User: The target is a DsrE/DsrF-like domain containing protein.
Target sequence: MNKLFVLWKTDNLIDIEQMVIPYIHHSKKMGWWDEIEVMIWGASQKVVANNFSIKVDIEAMKHDGIKFNACKSCSDNLCVSNELSALGVDVVYTGEILTDRLQSDEYKVITF
Starting binder sequence, the first parent sequence: GYTFEVKPRIGKTLSEQEVKRLIESPNAEVFMLIEGNVLMIKLIYTDPKTGEEFSWTVRIEFPQ

Computed backbone of the complex, before any changes:
């Protein structure tokens, strides 16, 4: 079973639109990964909260079974927790989750 | 009227007419969200012969 965990921190809109979202979505649809989990942590949370086109991208990816969570401490500090929750992003404390995925033999971990 | 903007993500840009035709295709997936007077659409088309995937975001803004 091929599992990808993505720590998505970048706020570079060009990279998000041209690489991050296309790779994550396409690789799941093609079956290159059986599971993809995406953690939104850092400046990326503001891009998601402020860019309607990125919100619809997330809705489409969720439809294809990609799971999203986000660091609650970060989102509370940035005042975007409600916006992320409204998209169905699981807003939780993420430190232990990230640590588990990094230490696990089940996941490949990449940071964007 | 309204404004109609197409932004390609994978593939060439499309005219408004091409978007409207493609949305009706059985090989297209359509996702949308509404905020205020703006409708945002993610359109994904899969070529049935090659399996190649193309995608666009479409922003439609209605008068307030």
């Amino acid at each position: 079973m091929n599992k990808l965990f993505v720590l998505w921190k970048t706020d570079n809109l060009i990279d998000i639109e041209q690489m991050v979202i296309p790779y994550i979505h396409h690789s799941k649809k093609m079956g290159w990964w059986d599971e993809i989990e995406v953690m939104i942590w850092g400046a990326s949370q503001k891009v998601v909260a402020n860019n309607f086109s990125i919100k619809v991208d997330i809705e489409a990816m969720k439809h294809d079974g990609i799971k999203f969570n986000a660091c609650k401490s970060c989102s509370d500090n940035l005042c975007v927790s409600n916006e992320l929750s409204a998209l169905g992003v699981d807003v939780v404390y993420t430190g232990e989750i990230l640590t588990d995925r990094l230490q696990s033999d089940e996941y490949k971990v990449i940071t964007f | 009227g309204y404004t109609f903007e197409v932004k390609p993500r994978i593939g060439k840009t499309l005219s408004e007419q091409e978007v409207k035709r493609l949305i009706e295709s059985p090989n297209a997936e359509v996702f949308m969200l509404i905020e205020g007077n703006v409708l945002m659409i993610k359109l994904i088309y899969t070529d049935p012969k090659t399996g190649e995937e193309f995608s666009w975001t479409v922003r439609i803004e209605f008068p307030q």
All the effects discussed here come from computed structures, judged at the modelled binding interface, not from measurements. Leu33 and Glu35 both sit on the binder's second strand. Is the double mutation Leu33Glu plus Glu35Asp tolerated without loss of affinity?

Reply: No, affinity is predicted to be lost, by a wide margin. In the parent sequence, the binder's Leu33 packs against the target's Phe52, Lys55 and Val56, while its Glu35 packs on Phe52 and forms a salt bridge with Lys55. In the mutant, the prediction no longer settles on a binding mode. A likely reason is that Glu33 brings a charge to a largely greasy patch, though the pair alone can't separate the two changes.

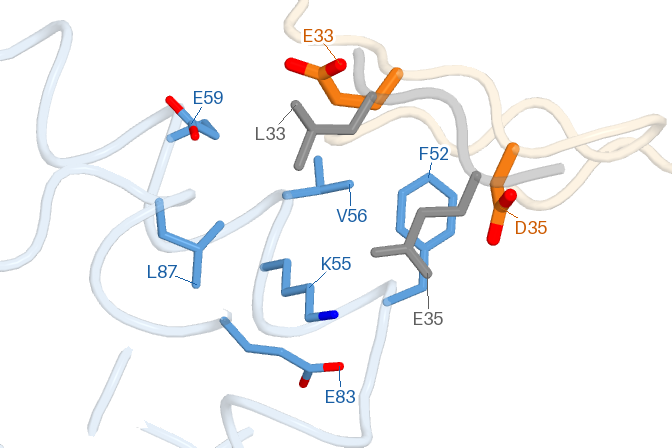
Leu33Glu and Glu35Asp, with the old side chains in gray, the new ones in orange and target residues including Phe52, Lys55 and Val56 in blue. Dashes in these pictures mark polar contacts in a single prediction; the discussion ignores those that don't recur across predictions.

User: Phe31 and Leu33 are on that same strand. Does Phe31Gln together with Leu33Trp sacrifice binding strength?

Reply: Yes, strength is predicted to be sacrificed, again heavily. Phe31 of the parent sequence lies against the target's Ala60 and His63, and Leu33 covers Phe52, Lys55 and Val56. The model gives no dependable placement for the mutant, so neither set of contacts can be counted on. Gln31 lacks the aromatic ring and Trp33 is much bulkier than leucine; either could be the cause.

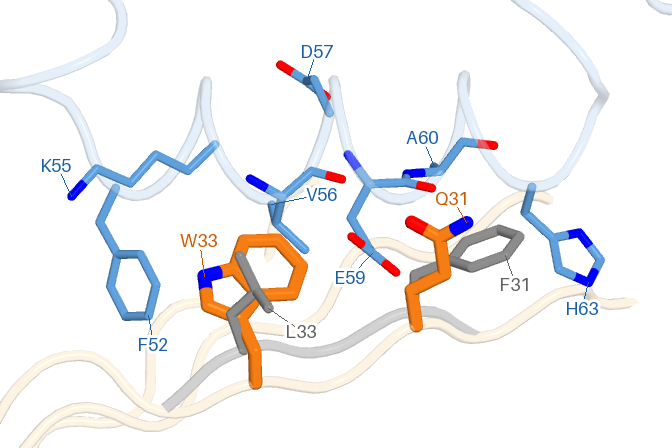
Phe31Gln and Leu33Trp, laid onto the earlier design's pose, near target residues Phe52, Val56, Ala60 and His63.

User: If we swap in the Ile34Thr and Met40Gln variant, changing strands two and three, does the binder hold onto the target any differently?

Reply: Yes, it is expected to lose its hold, and the drop is large. Ile34 makes only slight contact with the target's Phe52, but Met40 packs on Phe52, Ser53 and Val56. The mutant has no reliable predicted pose. Polar Gln40 probably suits this mostly nonpolar contact less well than methionine, although Thr34 may contribute too.

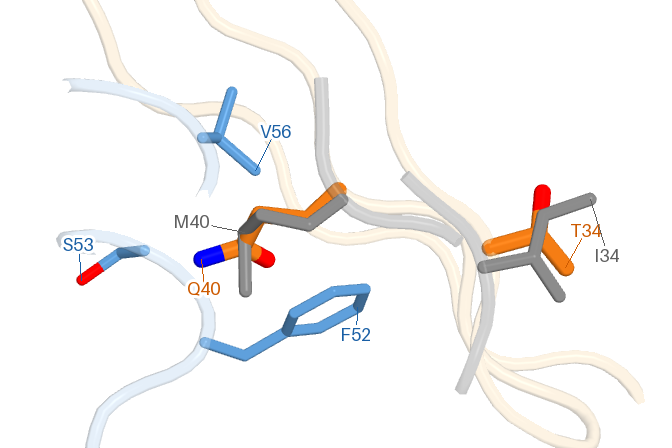
Ile34Thr and Met40Gln beside the target's Phe52, Ser53 and Val56.

User: Arg9 is on the first strand and Glu35 on the second. Is Arg9Asp combined with Glu35Gln deleterious to binding of the target?

Reply: Yes, strongly deleterious by prediction. In the parent sequence, Arg9 packs on the target's Glu17 and forms a salt bridge with Asp57, while Glu35 pairs with Lys55. The mutant's binding mode can't be modelled with confidence. Asp9 would put a negative charge where the target is already acidic, and Gln35 gives up the charge that pairs with Lys55, so both changes are plausible contributors.

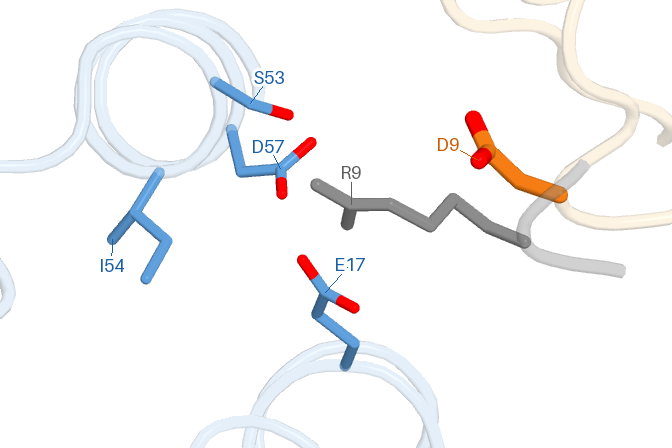
Arg9Asp, drawn with the target's Glu17, Ser53, Ile54 and Asp57.

User: Evaluate how Met40Trp plus Lys42Ile, both on the third strand, affects this binder compared with the parent sequence.

Reply: It probably underperforms the parent sequence by a large margin. There, Met40 packs on the target's Phe52, Ser53 and Val56, and Lys42 packs on Val56 and forms a salt bridge with Asp57. No trustworthy pose emerges for the mutant. Ile42 cannot make that salt bridge, and Trp40 may be too large for its place, but the shares of blame are unknown.

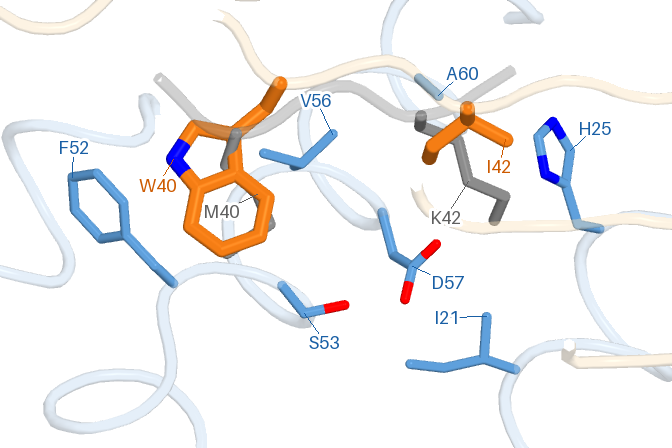
Met40Trp and Lys42Ile near target residues including Phe52, Val56, Asp57 and Ala60.

User: Ser25 is in a loop, and Val38 is on the third strand. Would the Ser25Asp and Val38Arg variant bind the target less well than the parent sequence?

Reply: No, it is predicted to bind better, so both mutations are carried forward into a new parent sequence. Position 25 has no steady target contact before or after. Val38 packs on the target's Phe52, and Arg38 still does. Elsewhere, the binder's Glu53 gains a hydrogen bond to the target's His26. Arginine's longer side chain may cover Phe52 more fully, but the two mutations aren't tested apart here.

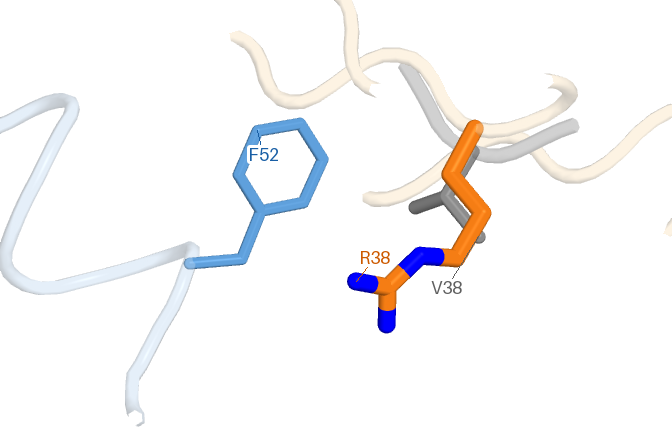
Val38Arg beside the target's Phe52.

User: With Asp25 and Arg38 in place, is Met40Leu tolerated without loss of affinity?

Reply: No, some affinity is predicted to be lost, though the binding mode remains well defined. Leu40 keeps the packing on the target's Phe52 and Val56 but drops Ser53. Leu33 also loses Phe52, and Glu53 loses its salt bridge with Lys29. New packing by Ile10 on Pro22 and His26, and by Lys42 on Ala60, doesn't make up for this. Leucine is nonpolar too, so the difference probably lies in its shape and reach.

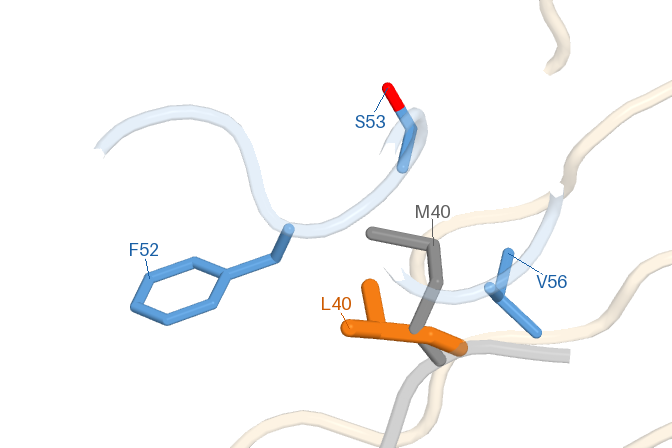
Met40Leu with the target's Phe52, Ser53 and Val56.

User: Does Arg38Asn sacrifice binding strength?

Reply: Yes, some strength is predicted to be sacrificed. Asn38 still packs on the target's Phe52, as Arg38 does, but the binder's Glu53 exchanges its salt bridge with Lys29 for simple packing. Lys42 picks up contact with Ala60. Asparagine is shorter and uncharged, so it probably offers Phe52 less cover. Arg38 therefore stays in the parent sequence.

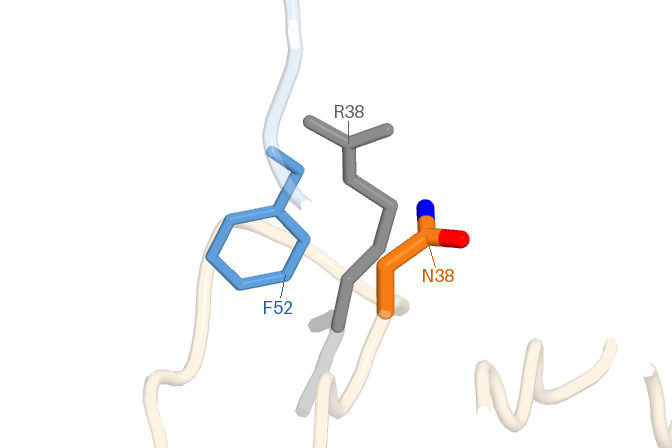
Arg38Asn beside the target's Phe52.

User: If we swap in Ile10Asn on the first strand along with Arg38Thr on the third, does the binder hold onto the target any differently?

Reply: Yes, it is expected to hold on far less well. The contacts explain only part of this. Position 10 has no steady target contact in either version, and Thr38 still packs on Phe52. The one recorded loss is the packing of the binder's Arg9 on the target's Glu17. Thr38 is small and uncharged, which may weaken the cover over Phe52, but Asn10 could matter as well.

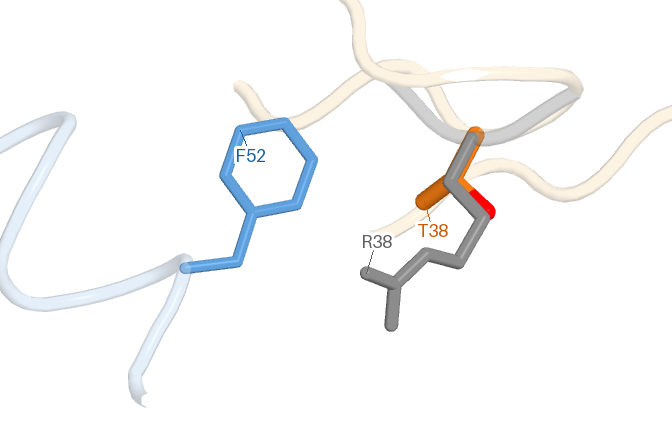
Arg38Thr beside the target's Phe52.

User: Is Met40Gln, this time as a single mutation, deleterious to binding of the target?

Reply: Yes, severely so in the prediction. Met40 packs on the target's Phe52, Ser53 and Val56; with Gln40, the model can't place the binder dependably. Since nothing else changes, the loss belongs to this substitution. Glutamine is similar in length to methionine, so its polarity is the likelier problem.

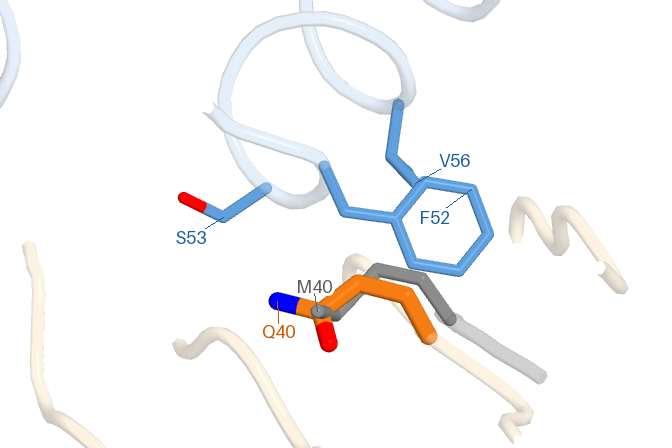
Met40Gln with the target's Phe52, Ser53 and Val56.

User: Evaluate how Glu35Tyr plus Met40Leu affects this binder compared with the parent sequence.

Reply: It probably underperforms the parent sequence by a wide margin. Glu35 packs on the target's Phe52 and forms a salt bridge with Lys55, and Met40 packs on Phe52, Ser53 and Val56. In the double mutant the predicted pose falls apart. Met40Leu alone costs less and keeps its pose, so Tyr35 seems to add much of the damage, perhaps because it cannot supply the negative charge that Lys55 pairs with.

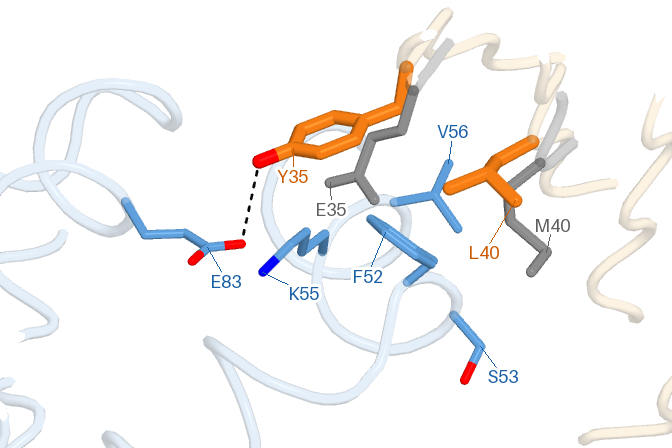
Glu35Tyr and Met40Leu near the target's Phe52, Ser53, Lys55 and Val56.

User: Arg21 is on the binder's first helix, and Phe31 is on the second strand. Would the Arg21Glu and Phe31Tyr variant bind the target less well than the parent sequence?

Reply: No, it is predicted to bind better, and both mutations enter the parent sequence. Position 21 has no steady target contact before or after. Phe31 packs on the target's Ala60 and His63; Tyr31 keeps both, adds His25 and Asp64, and forms a hydrogen bond with Asp64. Arg9 also gains a side-chain hydrogen bond to the backbone of Ser53, and Ile10 packs on Pro22. Tyrosine's hydroxyl plausibly helps by adding polarity to an aromatic ring, but Glu21's share is untested.

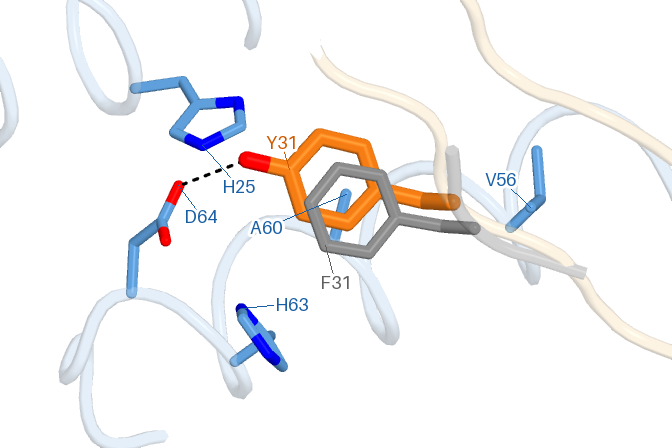
Phe31Tyr with target residues including His25, Ala60, His63 and Asp64.

User: With Glu21 and Tyr31 now included, is Glu35Asp tolerated without loss of affinity?

Reply: No, a loss of affinity is predicted, though not a collapse. Asp35 still packs on the target's Phe52, but the salt bridge with Lys55 is gone. Tyr31 also loses its packing on Asp64, while Leu33 gains contact with Glu59. Aspartate carries the same charge as glutamate on a shorter side chain, so reach is the probable difference.

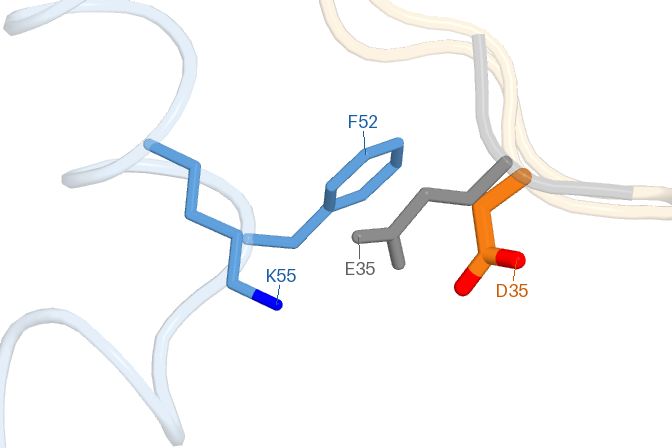
Glu35Asp with the target's Phe52 and Lys55.

User: Does Tyr31Arg sacrifice binding strength?

Reply: Yes, a great deal of strength is predicted to be sacrificed. Tyr31 packs on the target's His25, Ala60, His63 and Asp64 and hydrogen-bonds to Asp64. With Arg31, no firm binding mode is found. Arginine's positive charge might seem suited to Asp64, but it lacks tyrosine's aromatic ring, which is probably what this spot misses.

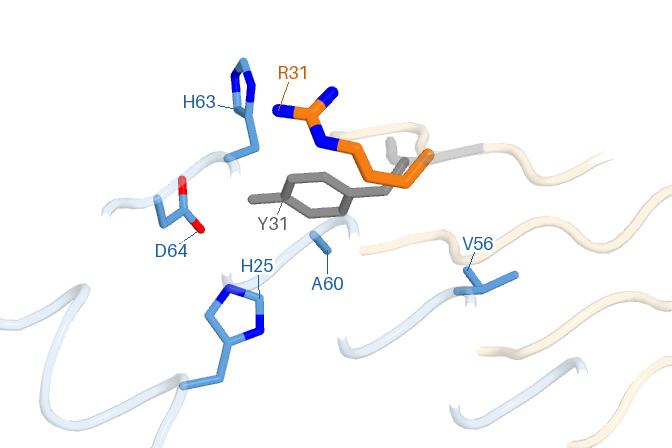
Tyr31Arg near target residues including His25, Ala60, His63 and Asp64.

User: If we swap in Met32Phe together with Glu35Asp, both on the second strand, does the binder hold onto the target any differently?

Reply: Not really; the predicted hold is about the same, and the parent sequence stays unchanged. Position 32 only grazes the target's Val56 and Glu59, with either residue. Asp35 keeps Phe52 but again loses the salt bridge with Lys55, and Leu33 again gains Glu59. Because Glu35Asp alone is predicted to be worse, Phe32 may offset part of its cost, though its own slight contacts don't show how.

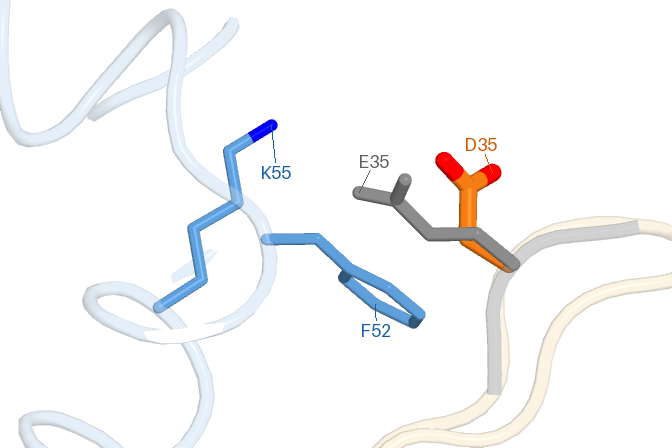
Glu35Asp, from the double mutant, with the target's Phe52 and Lys55.

User: Glu53 is on the fourth strand. Is Glu53Thr deleterious to binding of the target?

Reply: Yes, it is predicted to be deleterious, to a moderate degree. Glu53 hydrogen-bonds to and packs on the target's His26, and forms a salt bridge with Lys29. Thr53 only skims His26, Lys29 and Met30. Arg9 also loses its hydrogen bonds to Gln18 and the backbone of Ser53, and Tyr31 loses His25. New packing by Ile10, Leu33 and Lys42 doesn't compensate. The simplest reason is that threonine has no negative charge to offer Lys29.

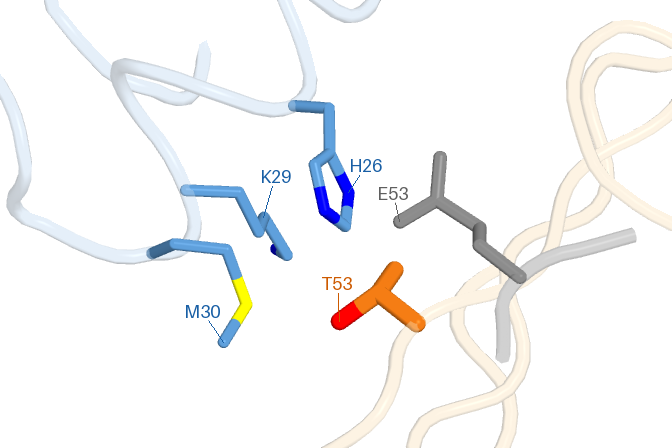
Glu53Thr with the target's His26, Lys29 and Met30.

User: Evaluate how Leu33Trp plus Ile44Val, on strands two and three, affects this binder compared with the parent sequence.

Reply: It probably underperforms the parent sequence by a large margin. Leu33 packs on the target's Phe52, Lys55 and Val56, whereas Ile44 only brushes His25 and Lys29. The mutant's pose is too uncertain to read contacts from. Trp33's bulk is the likelier culprit, since Ile44Val is a small change at a lightly used position, but the pair doesn't prove it.

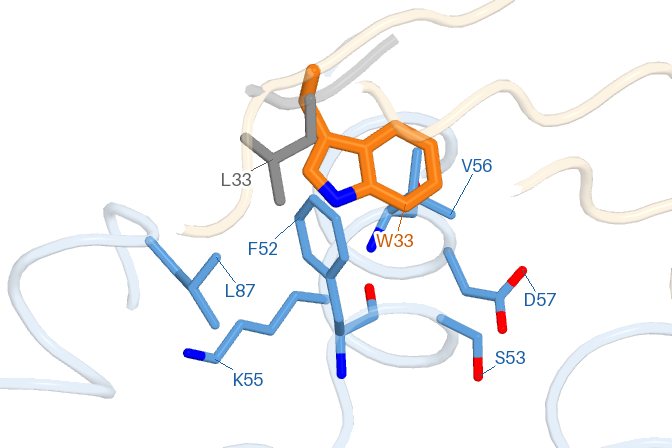
Leu33Trp, laid onto the earlier design's pose, near target residues including Phe52, Lys55, Val56 and Leu87.

User: Would the Arg9Gly variant bind the target less well than the parent sequence?

Reply: Yes, far less well, according to the prediction. Arg9 packs on the target's Glu17 and forms salt bridges with Glu17 and Asp57. Its side chain also hydrogen-bonds to the backbone of Ser53, and its own backbone hydrogen-bonds to Gln18. With Gly9, the modelled binding mode is lost. Glycine has no side chain to carry the positive charge, which is probably the main cost.

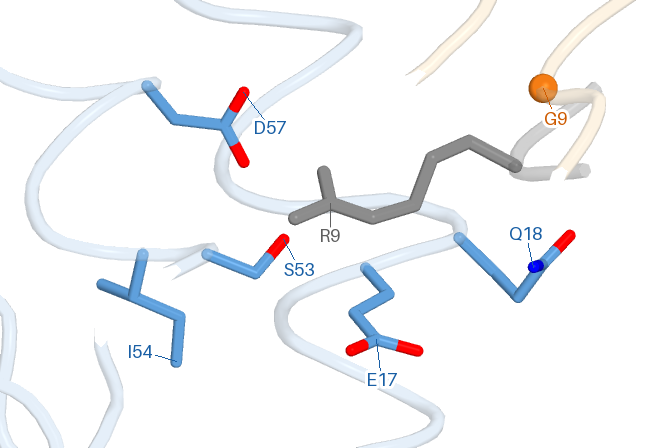
Arg9Gly with target residues including Glu17, Gln18, Ser53 and Asp57.

User: Is Ile10Lys, on the first strand, tolerated without loss of affinity?

Reply: Yes, and affinity is even predicted to improve, so Lys10 joins the parent sequence. The contacts don't explain why: Ile10 packs on the target's Pro22, while Lys10 makes no steady target contact. The gain may come from something a contact list misses, such as lysine's comfort in water, but that is only a guess.

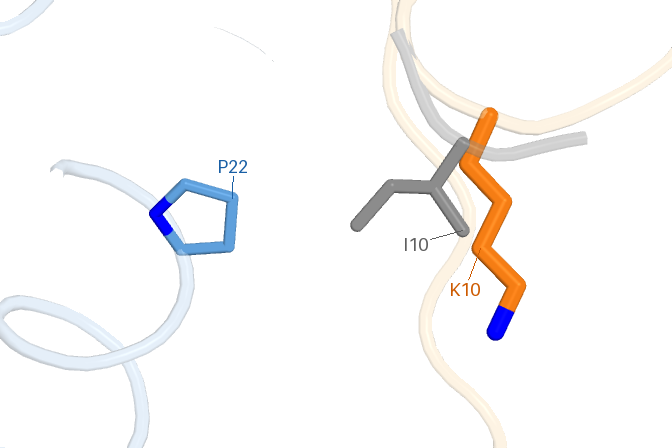
Ile10Lys beside the target's Pro22.

User: Which sequence stands as the best overall, and what does it carry?

Reply: The Ile10Lys mutant does. It combines Ile10Lys, Arg21Glu, Ser25Asp, Phe31Tyr and Val38Arg, and is predicted to be far better than the starting binder.
Final binder sequence: GYTFEVKPRKGKTLSEQEVKELIEDPNAEVYMLIEGNRLMIKLIYTDPKTGEEFSWTVRIEFPQ

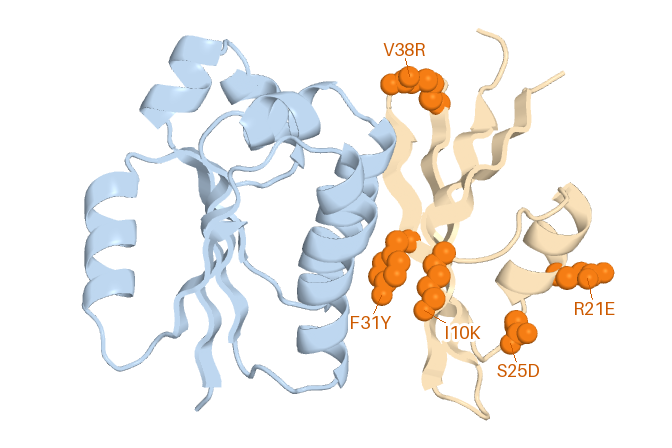
The whole final complex, with the target in pale blue, the binder in pale orange and the side chains that differ from the start as orange spheres.

User: What does this target want from a binder?

Reply: The predictions favor a nonpolar center ringed by well-matched charges. At the center, Met40 serves Phe52, Ser53 and Val56 best: leucine is worse and glutamine much worse, while tryptophan fails in a pair. Leu33 covers Phe52, Lys55 and Val56; glutamate and tryptophan there appear only in failing pairs, so avoiding charge and bulk is sensible but not proven.

Around that center, position 9 needs arginine for the acidic Glu17 and Asp57, and glycine there is very costly. Position 53 favors glutamate, facing His26 and Lys29. Position 35 also favors glutamate, which reaches Lys55; aspartate alone is worse, though about neutral alongside Phe32. Lys42 pairs with Asp57, but is tested only in a failing pair.

Position 31 wants an aromatic side chain, with tyrosine appearing to suit His25, Ala60, His63 and Asp64 better than phenylalanine, and arginine a poor choice. At position 38, arginine over Phe52 is favored above asparagine. Lysine is favored over isoleucine at position 10, for reasons the contacts leave open. Above all, the predictions advise against removing a charge that has a partner on the target, or placing a polar side chain at position 40.